# Nanobody design against yeast RAM2

The target was RAM2 from Saccharomyces cerevisiae, the alpha subunit shared by protein farnesyltransferase and geranylgeranyltransferase type 1. The site lay across several of its helices, on a surface mixing charged and nonpolar side chains. The binder was a nanobody (VHH) of 123 residues.

Target sequence: MEEYDYSDVKPLPIETDLQDELCRIMYTEDYKRLMGLARALISLNELSPRALQLTAEIIDVAPAFYTIWNYRFNIVRHMMSESEDTVLYLNKELDWLDEVTLNNPKNYQIWSYRQSLLKLHPSPSFKRELPILKLMIDDDSKNYHVWSYRKWCCLFFSDFQHELAYASDLIETDIYNNSAWTHRMFYWVNAKDVISKVELADELQFIMDKIQLVPQNISPWTYLRGFQELFHDRLQWDSKVVDFATTFIGDVLSLPIGSPEDLPEIESSYALEFLAYHWGADPCTRDNAVKAYSLLAIKYDPIRKNLWHHKINNLN

Starting nanobody: EVQLVESGGGLVQAGGSLRLFCAASGRIFSIYAMAWLRQAPGKRREWVALITSGGSTDYADSVKDRFTISRDNAKNTVSLQMNSLKPEDTAIYFCARDLTYYYDSSGYEFDYWGQGTQVTVSS

Backbone model:
Amino acid sequence: MEEYDYSDVKPLPIETDLQDELCRIMYTEDYKRLMGLARALISLNELSPRALQLTAEIIDVAPAFYTIWNYRFNIVRHMMSESEDTVLYLNKELDWLDEVTLNNPKNYQIWSYRQSLLKLHPSPSFKRELPILKLMIDDDSKNYHVWSYRKWCCLFFSDFQHELAYASDLIETDIYNNSAWTHRMFYWVNAKDVISKVELADELQFIMDKIQLVPQNISPWTYLRGFQELFHDRLQWDSKVVDFATTFIGDVLSLPIGSPEDLPEIESSYALEFLAYHWGADPCTRDNAVKAYSLLAIKYDPIRKNLWHHKINNLN
Amino acid sequence: EVQLVESGGGLVQAGGSLRLFCAASGRIFSIYAMAWLRQAPGKRREWVALITSGGSTDYADSVKDRFTISRDNAKNTVSLQMNSLKPEDTAIYFCARDLTYYYDSSGYEFDYWGQGTQVTVSS
């Protein structure tokens, strides 16, 4: 850690009418001095090694301040333009950012700053990003900001070659991980211009296998619905998915609608919801959709009964 | 900043043993794969051994069963135990941070290198 001389800098005091970005900060005398120096150097537009170090100290204790991140970016952009080795300079900044990330795993400004660094980088590498992404997903496999950054990387690098296998591995580890299911859809939407019939058939089989393992898991049912909506012109699976989903509800559609006590248990209320949605899209099957929504309202998902009644009312 | 410093080199007779160490700086050491490479006089640098962040290892055929790579994430060190040394093992040995551990690749990609440590095996 380098110590710099700031004796030529007069710290600017904290204003008594604080802005939102400052009003939630606990002020010690040391932190008031750091912020006072930062305000002074920002007003001078000083883009120097001491200013860079000052931003690191402030981020260490107050990582949520957008103004300090923006100032640091301006310093880095200036200093890299003067560097003999721009690639090395920005790689050192990315290493520093990895350390900040480990200390602040829920801070989303880190990922926005990281995008800015990669856009500035003359030779960015997806391989260089993977260790920190793996660590952060392993720590919290549902961290929205880390997943959003990984998706951004796939698009930025135009590189999806590992993403289907990665989503599959995470689903094998935790079949309920909706972030992994969502990332699998992201792959199919973005990775290929043309998806073969073999690939679509294999994907249907993957979805059905995962539903069969845990039929009352909402994630693969939502995924199946989304996959069918997105690719329905090319799928030709309507009877197959209907037959499959029906296996999880038994004979409930052939029974009279009575009191909840008279209706049997079913393996999946999500199967019933999927079928209702599927049948509601075609006037020829509308009566089946109405009955399925009615059964959801009465027994199989009564907490959301007002939603099901609304769905029935909207069928034309 | 990542810095890699090798140590433990020296002169040893054929059939002897030597242990190399690589000290790495920074808290993020544990999330990277690490490798040893070597360069004999007048020859190209060649890969010797790799250890992943999770502890899985791989070796060049020429050193397999004689060399053992290990790591201590608490101390930020990687070591290379070299047994049954041959004159052909004479080289400068380098520690490197390896980016290829996440991909099936015929090529290895390294972003940081140490200065190297000399190993000399006399006949």
């Amino acid at each position: 850690m380098e110590e710099y001389d700031y004796s030529d800098v007069k710290p600017l005091p904290i204003e008594t009418d604080l802005q939102d970005e400052l009003c939630r900060i606990m002020y010690t005398e040391d932190y008031k001095r750091l912020m006072g120096l930062a305000r002074a150097l920002i007003s001078l537009n000083e883009l120097s090694p001491r200013a860079l170090q000052l931003t690191a100290e402030i981020i260490d204790v107050a990582p949520a301040f957008y103004t300090i991140w923006n100032y640091r970016f301006n310093i880095v952009r200036h200093m890299m333009s003067e560097s003999e080795d721009t690639v090395l300079y920005l790689n050192k900044e990315l290493d520093w950012l990895d350390e900040v990330t480990l200390n602040n795993p829920k801070n989303y400004q880190i990922w926005s700053y990281r995008q800015s660094l990669l856009k500035l980088h003359p030779s960015p590498s997806f391989k260089r990003e993977l260790p920190i992404l793996k660590l952060m997903i392993d720590d919290d496999s549902k961290n929205y900001h880390v997943w959003s950054y990984r998706k951004w990387c796939c698009l930025f690098f135009s590189d999806f070659q590992h993403e289907l296998a990665y989503a599959s591995d995470l689903i094998e580890t935790d079949i309920y991980n909706n972030s992994a299911w969502t990332h699998r859809m992201f792959y199919w939407v973005n990775a290929k211009d043309v998806i073969s019939k073999v690939e679509l058939a294999d994907e249907l089989q993957f979805i059905m296998d995962k539903i069969q393992l845990v039929p009352q898991n909402i994630s693969p049912w939502t995924y199946l619905r989304g996959f069918q909506e997105l690719f329905h012109d090319r799928l030709q699976w309507d009877s197959k998915v209907v037959d499959f989903a029906t296996t999880f509800i038994g004979d409930v559609l052939s029974l009279p609608i009575g009191s909840p006590e008279d209706l049997p248990e079913i393996e999946s209320s999500y199967a019933l919801e999927f079928l209702a949605y599927h049948w509601g899209a075609d006037p020829c099957t509308r009566d089946n959709a109405v009955k399925a929504y009615s059964l959801l309202a009465i027994k199989y998902d009564p907490i959301r009964k007002n939603l099901w009644h609304h769905k029935i009312n909207n069928l034309n | 900043e990542v810095q890699l410093v090798e140590s433990g080199g020296g002169l040893v007779q054929a059939g002897g043993s030597l242990r190399l160490f690589c000290a790495a700086s920074g808290r993020i050491f544990s999330i990277y794969a690490m490798a040893w490479l070597r360069q004999a006089p007048g020859k190209r640098r060649e890969w010797v051994a790799l250890i992943t962040s999770g502890g899985s290892t791989d070796y060049a055929d020429s050193v397999k069963d004689r060399f053992t790579i290990s790591r201590d994430n608490a101390k930020n060190t990687v070591s290379l135990q070299m047994n049954s040394l041959k004159p052909e093992d004479t080289a400068i040995y380098f520690c490197a941070r390896d980016l290829t551990y996440y991909y099936d690749s015929s090529g290895y990609e390294f972003d940081y290198w140490g200065q190297g440590t000399q190993v000399t095996v006399s006949s």

All structures and binding effects described here were computed rather than measured, and however believable, they remain predictions. A script chose the changes, and each mutant was built on and compared with the template, meaning the best design so far. Numbering runs sequentially along each chain and follows no antibody scheme.

## CDR1 and its neighbouring loops

I31V+Y112V was checked in silico and looked like a wash, faring as poorly as the starting design. Neither nanobody could be placed reliably on the target, so there were no contacts to compare. Shortening the binder's Ile31 in CDR1 and removing its Tyr112 ring in CDR3 offered no remedy, and both original residues stayed.

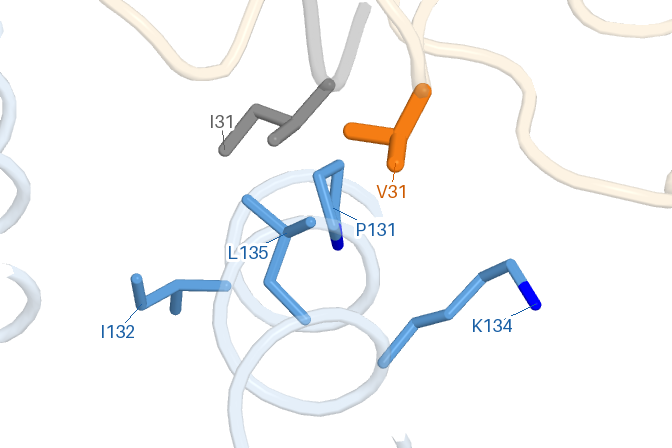
The I31V change is shown with target Pro131, Ile132, Lys134 and Leu135, with the old side chain in gray, the new one in orange and target residues in blue. Only one of the repeated predictions is pictured each time, with dashes for its possible hydrogen bonds; a bond that most other predictions lack is treated as absent in the text.

The next changes were R27F+Y32W+Y102P, and the predicted hold on the target was far tighter. The nanobody now settled into a defined position. In CDR1, the new Trp32 lay against target Arg128 and Pro131, while Phe27 grazed target Asp95 and Glu99. The binder's Pro102, in CDR3, made no lasting contact.

A broad indole ring suits both a proline ring and the flat end of an arginine, so Trp32 may have supplied an anchor, while Pro102 may have stiffened its loop. Because the changes arrived together, none could take the credit alone. This mutant became the template.

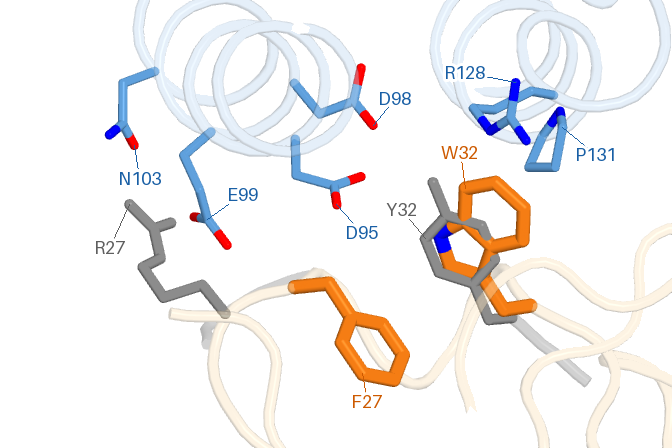
Y32W and R27F are shown with target Asp95, Glu99, Arg128 and Pro131.

I28L+D58Y made predicted binding little different. The binder's Leu28 rested on target Asp98, Glu99 and Leu102 just as isoleucine had, and position 58 in CDR2 stayed off the target with either side chain. Elsewhere, contacts were traded. Target His162 gained a hydrogen bond from the binder's Tyr101 backbone and packing from its Pro102, but lost its Tyr103. Binder Asp111 met target Arg128, while binder Val2 left target Asp95. These shifts apparently balanced, and the template was kept.

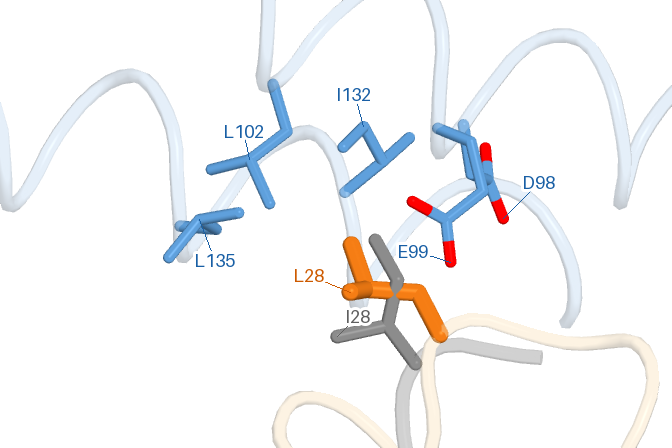
I28L is shown with target Asp98, Glu99, Leu102, Ile132 and Leu135.

Computed binding strength for I28L alone seemed level with the template. Here Leu28 kept target Leu102 but no longer reached Asp98 or Glu99. Binder Val2 again left target Asp95, and binder Tyr112 lost its packing on target Leu88 and its hydrogen bond to Asp95. Leucine and isoleucine are alike in size and greasiness, so covering target Leu102 may have been enough for either. The change was not adopted.

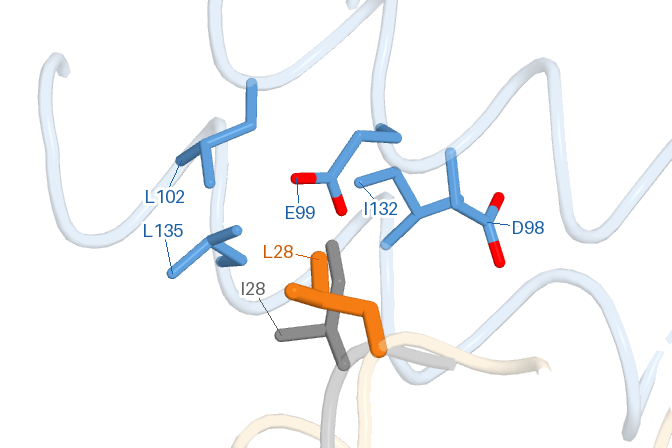
The lone I28L change is shown among target Asp98, Glu99, Leu102, Ile132 and Leu135.

## CDR3 and the rim of the site

For binding to the target, Y101I was predicted to be neutral. The binder's Tyr101 had leaned on target Leu130, whereas isoleucine lay against target Lys127 and His162. New hydrogen bonds ran from binder Asp104 to target His162, from binder Ser106 to target Lys127, and from binder Tyr112 to the backbone of target Asn91. Binder Tyr103 lost its packing on His162. CDR3 seemed able to rearrange without net benefit, perhaps because exposed hydrogen bonds mostly replace bonds to water. The template stood.

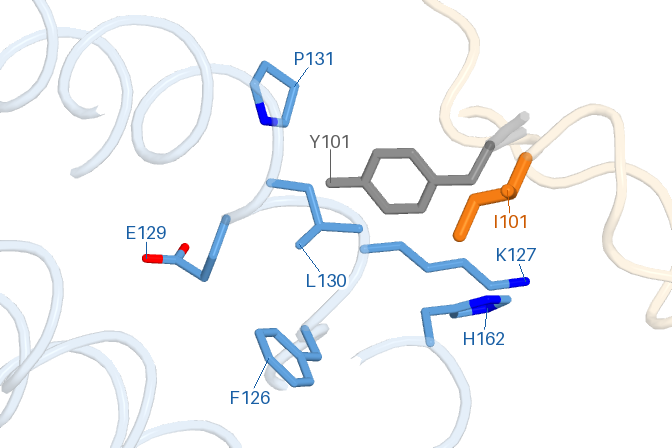
Y101I is shown with target Phe126, Lys127, Leu130 and His162.

Against the target, the S53E mutant performed on par with the template in the modelling. The binder's Ser53 in CDR2 had no persistent partner, and the longer glutamate only brushed target Lys134. The charges were complementary, but no salt bridge formed. Binder Asp104 also packed on target Lys127, and binder Ser106 hydrogen-bonded to that lysine, to no evident advantage. Serine was retained.

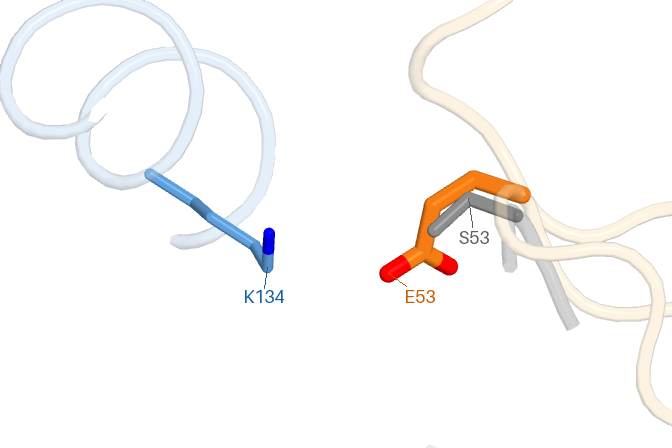
S53E is shown with target Lys134.

Tested in silico, I28L+L50T+S105A+Y108T looked like an upgrade. The binder's Leu28 touched target Asp98 and Leu102, giving up the Glu99 contact that isoleucine had made. Its Thr108 skimmed target Lys127, where tyrosine had made no regular contact. Binder positions 50 and 105 stayed clear of the target before and after, and binder Val2 lost target Asp95.

These contacts did not explain the gain. Since I28L had been neutral alone, the benefit probably involved the other changes or the combination. All four passed into the new template.

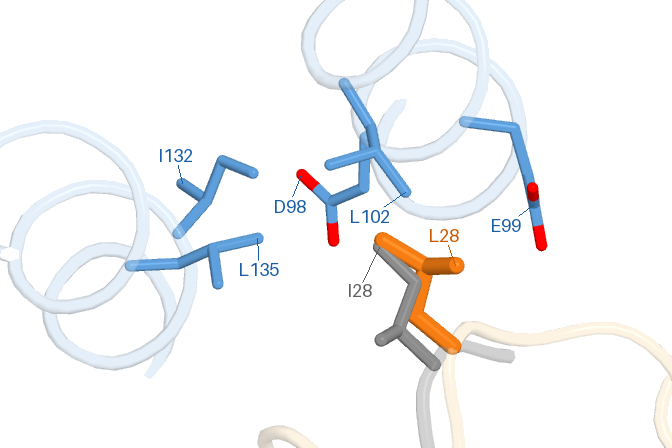
I28L, one of this mutant's changes, is shown with target Asp98, Glu99 and Leu102.

With S30K+D58Y, the modelled hold on the target was neither clearly tighter nor looser. The binder's Ser30 in CDR1 had made no stable contact, while lysine reached target Leu102, and binder Asp111 came against target Arg128. Binder position 58 again found no partner. A lysine can lay its carbon chain on a leucine, but leucine offers nothing to the charged tip, which may be why the contact added little. Neither change was kept.

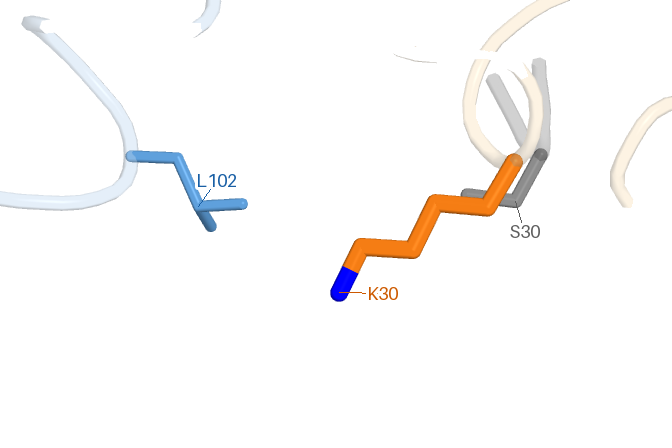
S30K is shown with target Leu102.

## Binder position 101 and the surface around target Leu130

Y101T made no real difference to predicted binding. In the current template, binder Tyr101 lay against target Lys127, Leu130 and His162 and hydrogen-bonded to Asp159. The much smaller threonine only grazed Lys127 and Leu130. Binder Asp104 picked up packing on target Lys127, and binder Leu28 lost target Asp98. For all its contacts, the tyrosine seemed dispensable, although the template retained it.

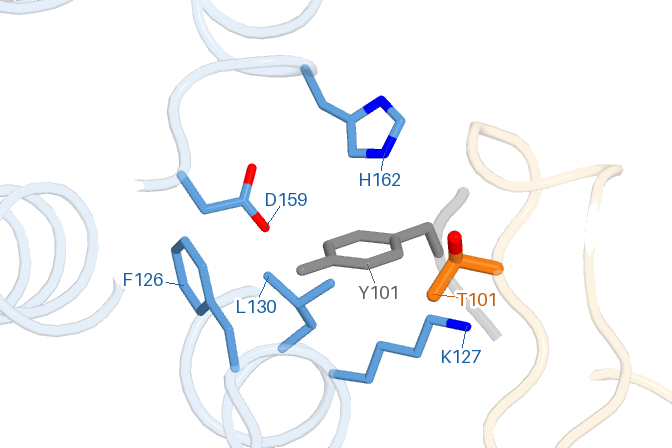
Y101T is shown with target Phe126, Lys127, Leu130, Asp159 and His162.

Expected binding strength for T50L+Y101T appeared level with the template too. Restoring leucine at binder position 50 left it out of contact, as threonine had been. Of the tyrosine's former target partners, Thr101 kept only Leu130. The binder's Tyr103 backbone gained a hydrogen bond to target His162, its Asp104 met target Lys127, and its Leu28 left target Asp98. The result suggested that Thr50 was not essential to the earlier gain. The template did not change.

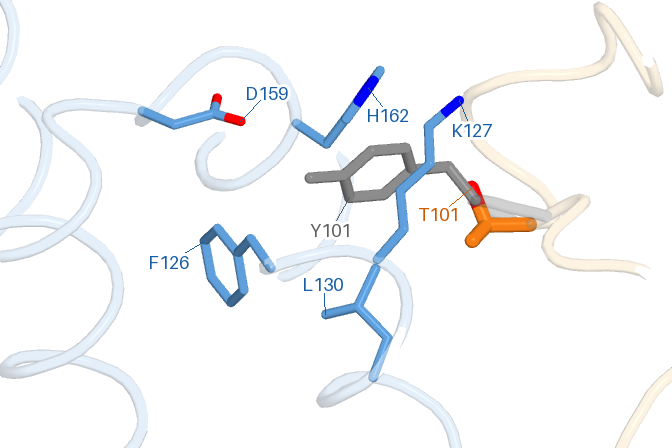
Y101T, made here alongside T50L, is shown with target Lys127, Leu130, Asp159 and His162.

## The patch at target Asp95 and Arg128, and the loops around it

For binding to the target, F27H+W32E+R97E was predicted to be severely detrimental. In the template, binder Phe27 rested on target Asp95, and binder Trp32 on target Arg128 and Pro131. Binder Arg97 formed a salt bridge with Asp95, despite lying near the like charge of Arg128. The mutant had no dependable placement at all and was discarded.

Glutamate at binder position 97 would have faced an acidic former partner, and glutamate at 32 would have removed the broad ring. Histidine at 27 was also smaller and more polar than phenylalanine. Any attraction between the new acids and target Arg128 apparently failed to compensate, though the damage could not be assigned to one change.

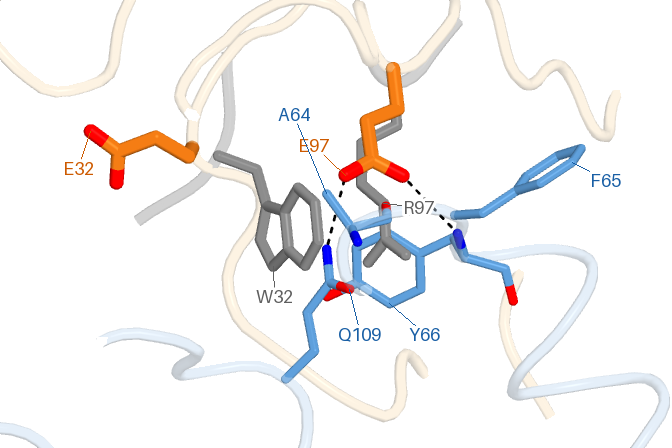
R97E and W32E are shown with the template laid onto the mutant's pose, near target Ala64, Phe65, Tyr66 and Gln109.

Against the target, T52R+G54E+D58Y+Y101T+S106L was computed to perform better than the template. Binder positions 52, 54 and 58 in CDR2 and 106 in CDR3 had no sustained target contact before or after. Binder Thr101 only skimmed target Leu130 and His162, giving up the tyrosine's fuller packing and its hydrogen bond to target Asp159.

The contacts therefore left the improvement unexplained. D58Y and Y101T had appeared in neutral mutants, which pointed to the remaining changes or a joint effect, possibly on loop shape. All five were carried forward as the new template.

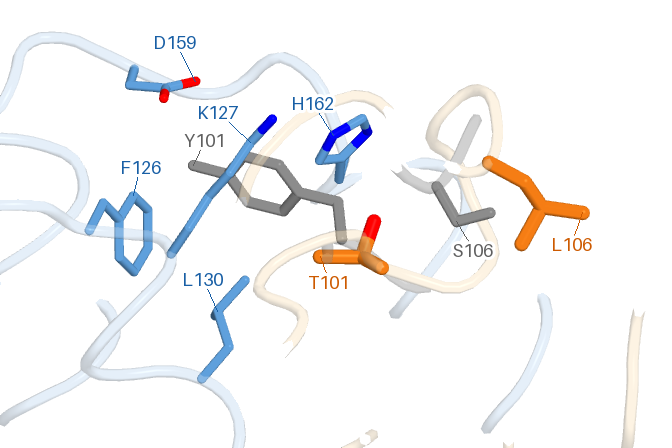
Y101T and S106L are shown with target Phe126, Lys127, Leu130, Asp159 and His162.

An in silico check of W32F+T50L showed roughly a draw. The binder's Phe32 covered target Arg128 and Pro131 as tryptophan had, suggesting that a smaller aromatic ring could serve in this background. Binder position 50 remained uninvolved. Binder Glu1 gained packing on target Leu88, as did binder Leu99 and Glu109 on target Lys127. In exchange, binder Asp111 lost its salt bridge to target Arg128, and binder Tyr112 its hydrogen bond to target Asp95. The template was retained.

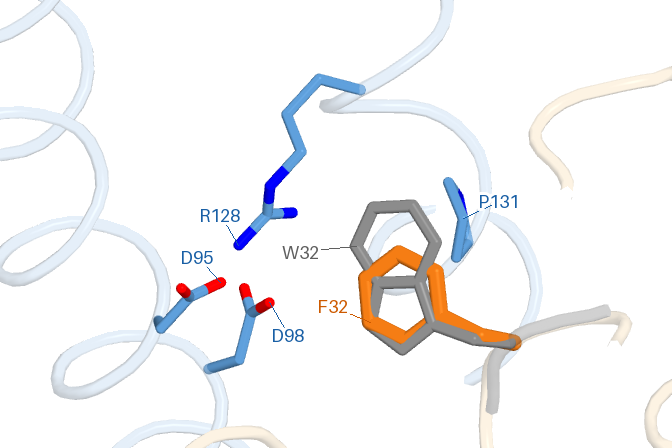
W32F is shown with target Asp95, Asp98, Arg128 and Pro131.

The change A105E left the predicted hold on the target about the same. Neither alanine nor glutamate at this CDR3 position engaged the target, so the added charge probably faced solvent. Alanine stayed.

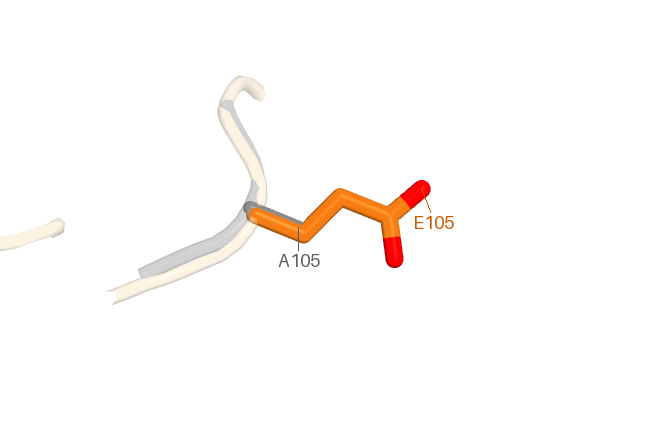
A105E is shown with no target residue close enough to be drawn.

## The interface as a whole

The best design was the template produced by T52R+G54E+D58Y+Y101T+S106L, which also carried R27F+Y32W+Y102P and I28L+L50T+S105A+Y108T. It was predicted to bind far better than the starting nanobody, with a confidently modelled interface.

Final nanobody: EVQLVESGGGLVQAGGSLRLFCAASGFLFSIWAMAWLRQAPGKRREWVATIRSEGSTYYADSVKDRFTISRDNAKNTVSLQMNSLKPEDTAIYFCARDLTTPYDALGTEFDYWGQGTQVTVSS

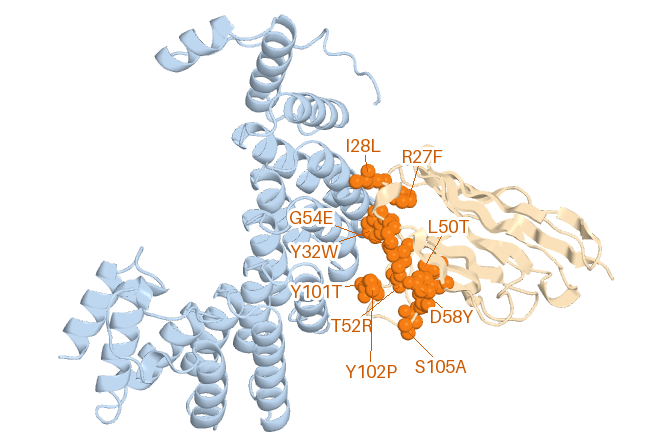
The whole final complex is shown with the target in pale blue, the binder in pale orange and the side chains that differ from the start as orange spheres.

The predictions favored a nonpolar CDR1. An aromatic ring at binder position 32, tryptophan or phenylalanine, covered target Arg128 and Pro131, and binder Phe27 rested on target Asp95. Leucine or isoleucine at binder position 28 covered target Leu102, while binder Ile31 sat on target Pro131, Ile132 and Leu135.

In CDR3, the favored design matched the target's charges. Binder Arg97 paired with target Asp95, which also took a hydrogen bond from binder Tyr112. Binder Asp104 and Glu109 paired with target Lys127, and binder Asp111 with target Arg128, against which binder Leu99 packed. Binder Tyr103 lay across target His162, Ala165, Tyr166 and Asp169, hydrogen-bonding to the last. None of these CDR3 residues was changed alone, so their roles were inferred from the structure.

Binder position 101 did not need a large ring, and glancing contacts from positions 30 and 53 brought no clear benefit. Above all, the predictions favored keeping aromatic side chains at binder positions 27 and 32 with a positive charge at 97, and avoiding their joint replacement by polar and acidic residues.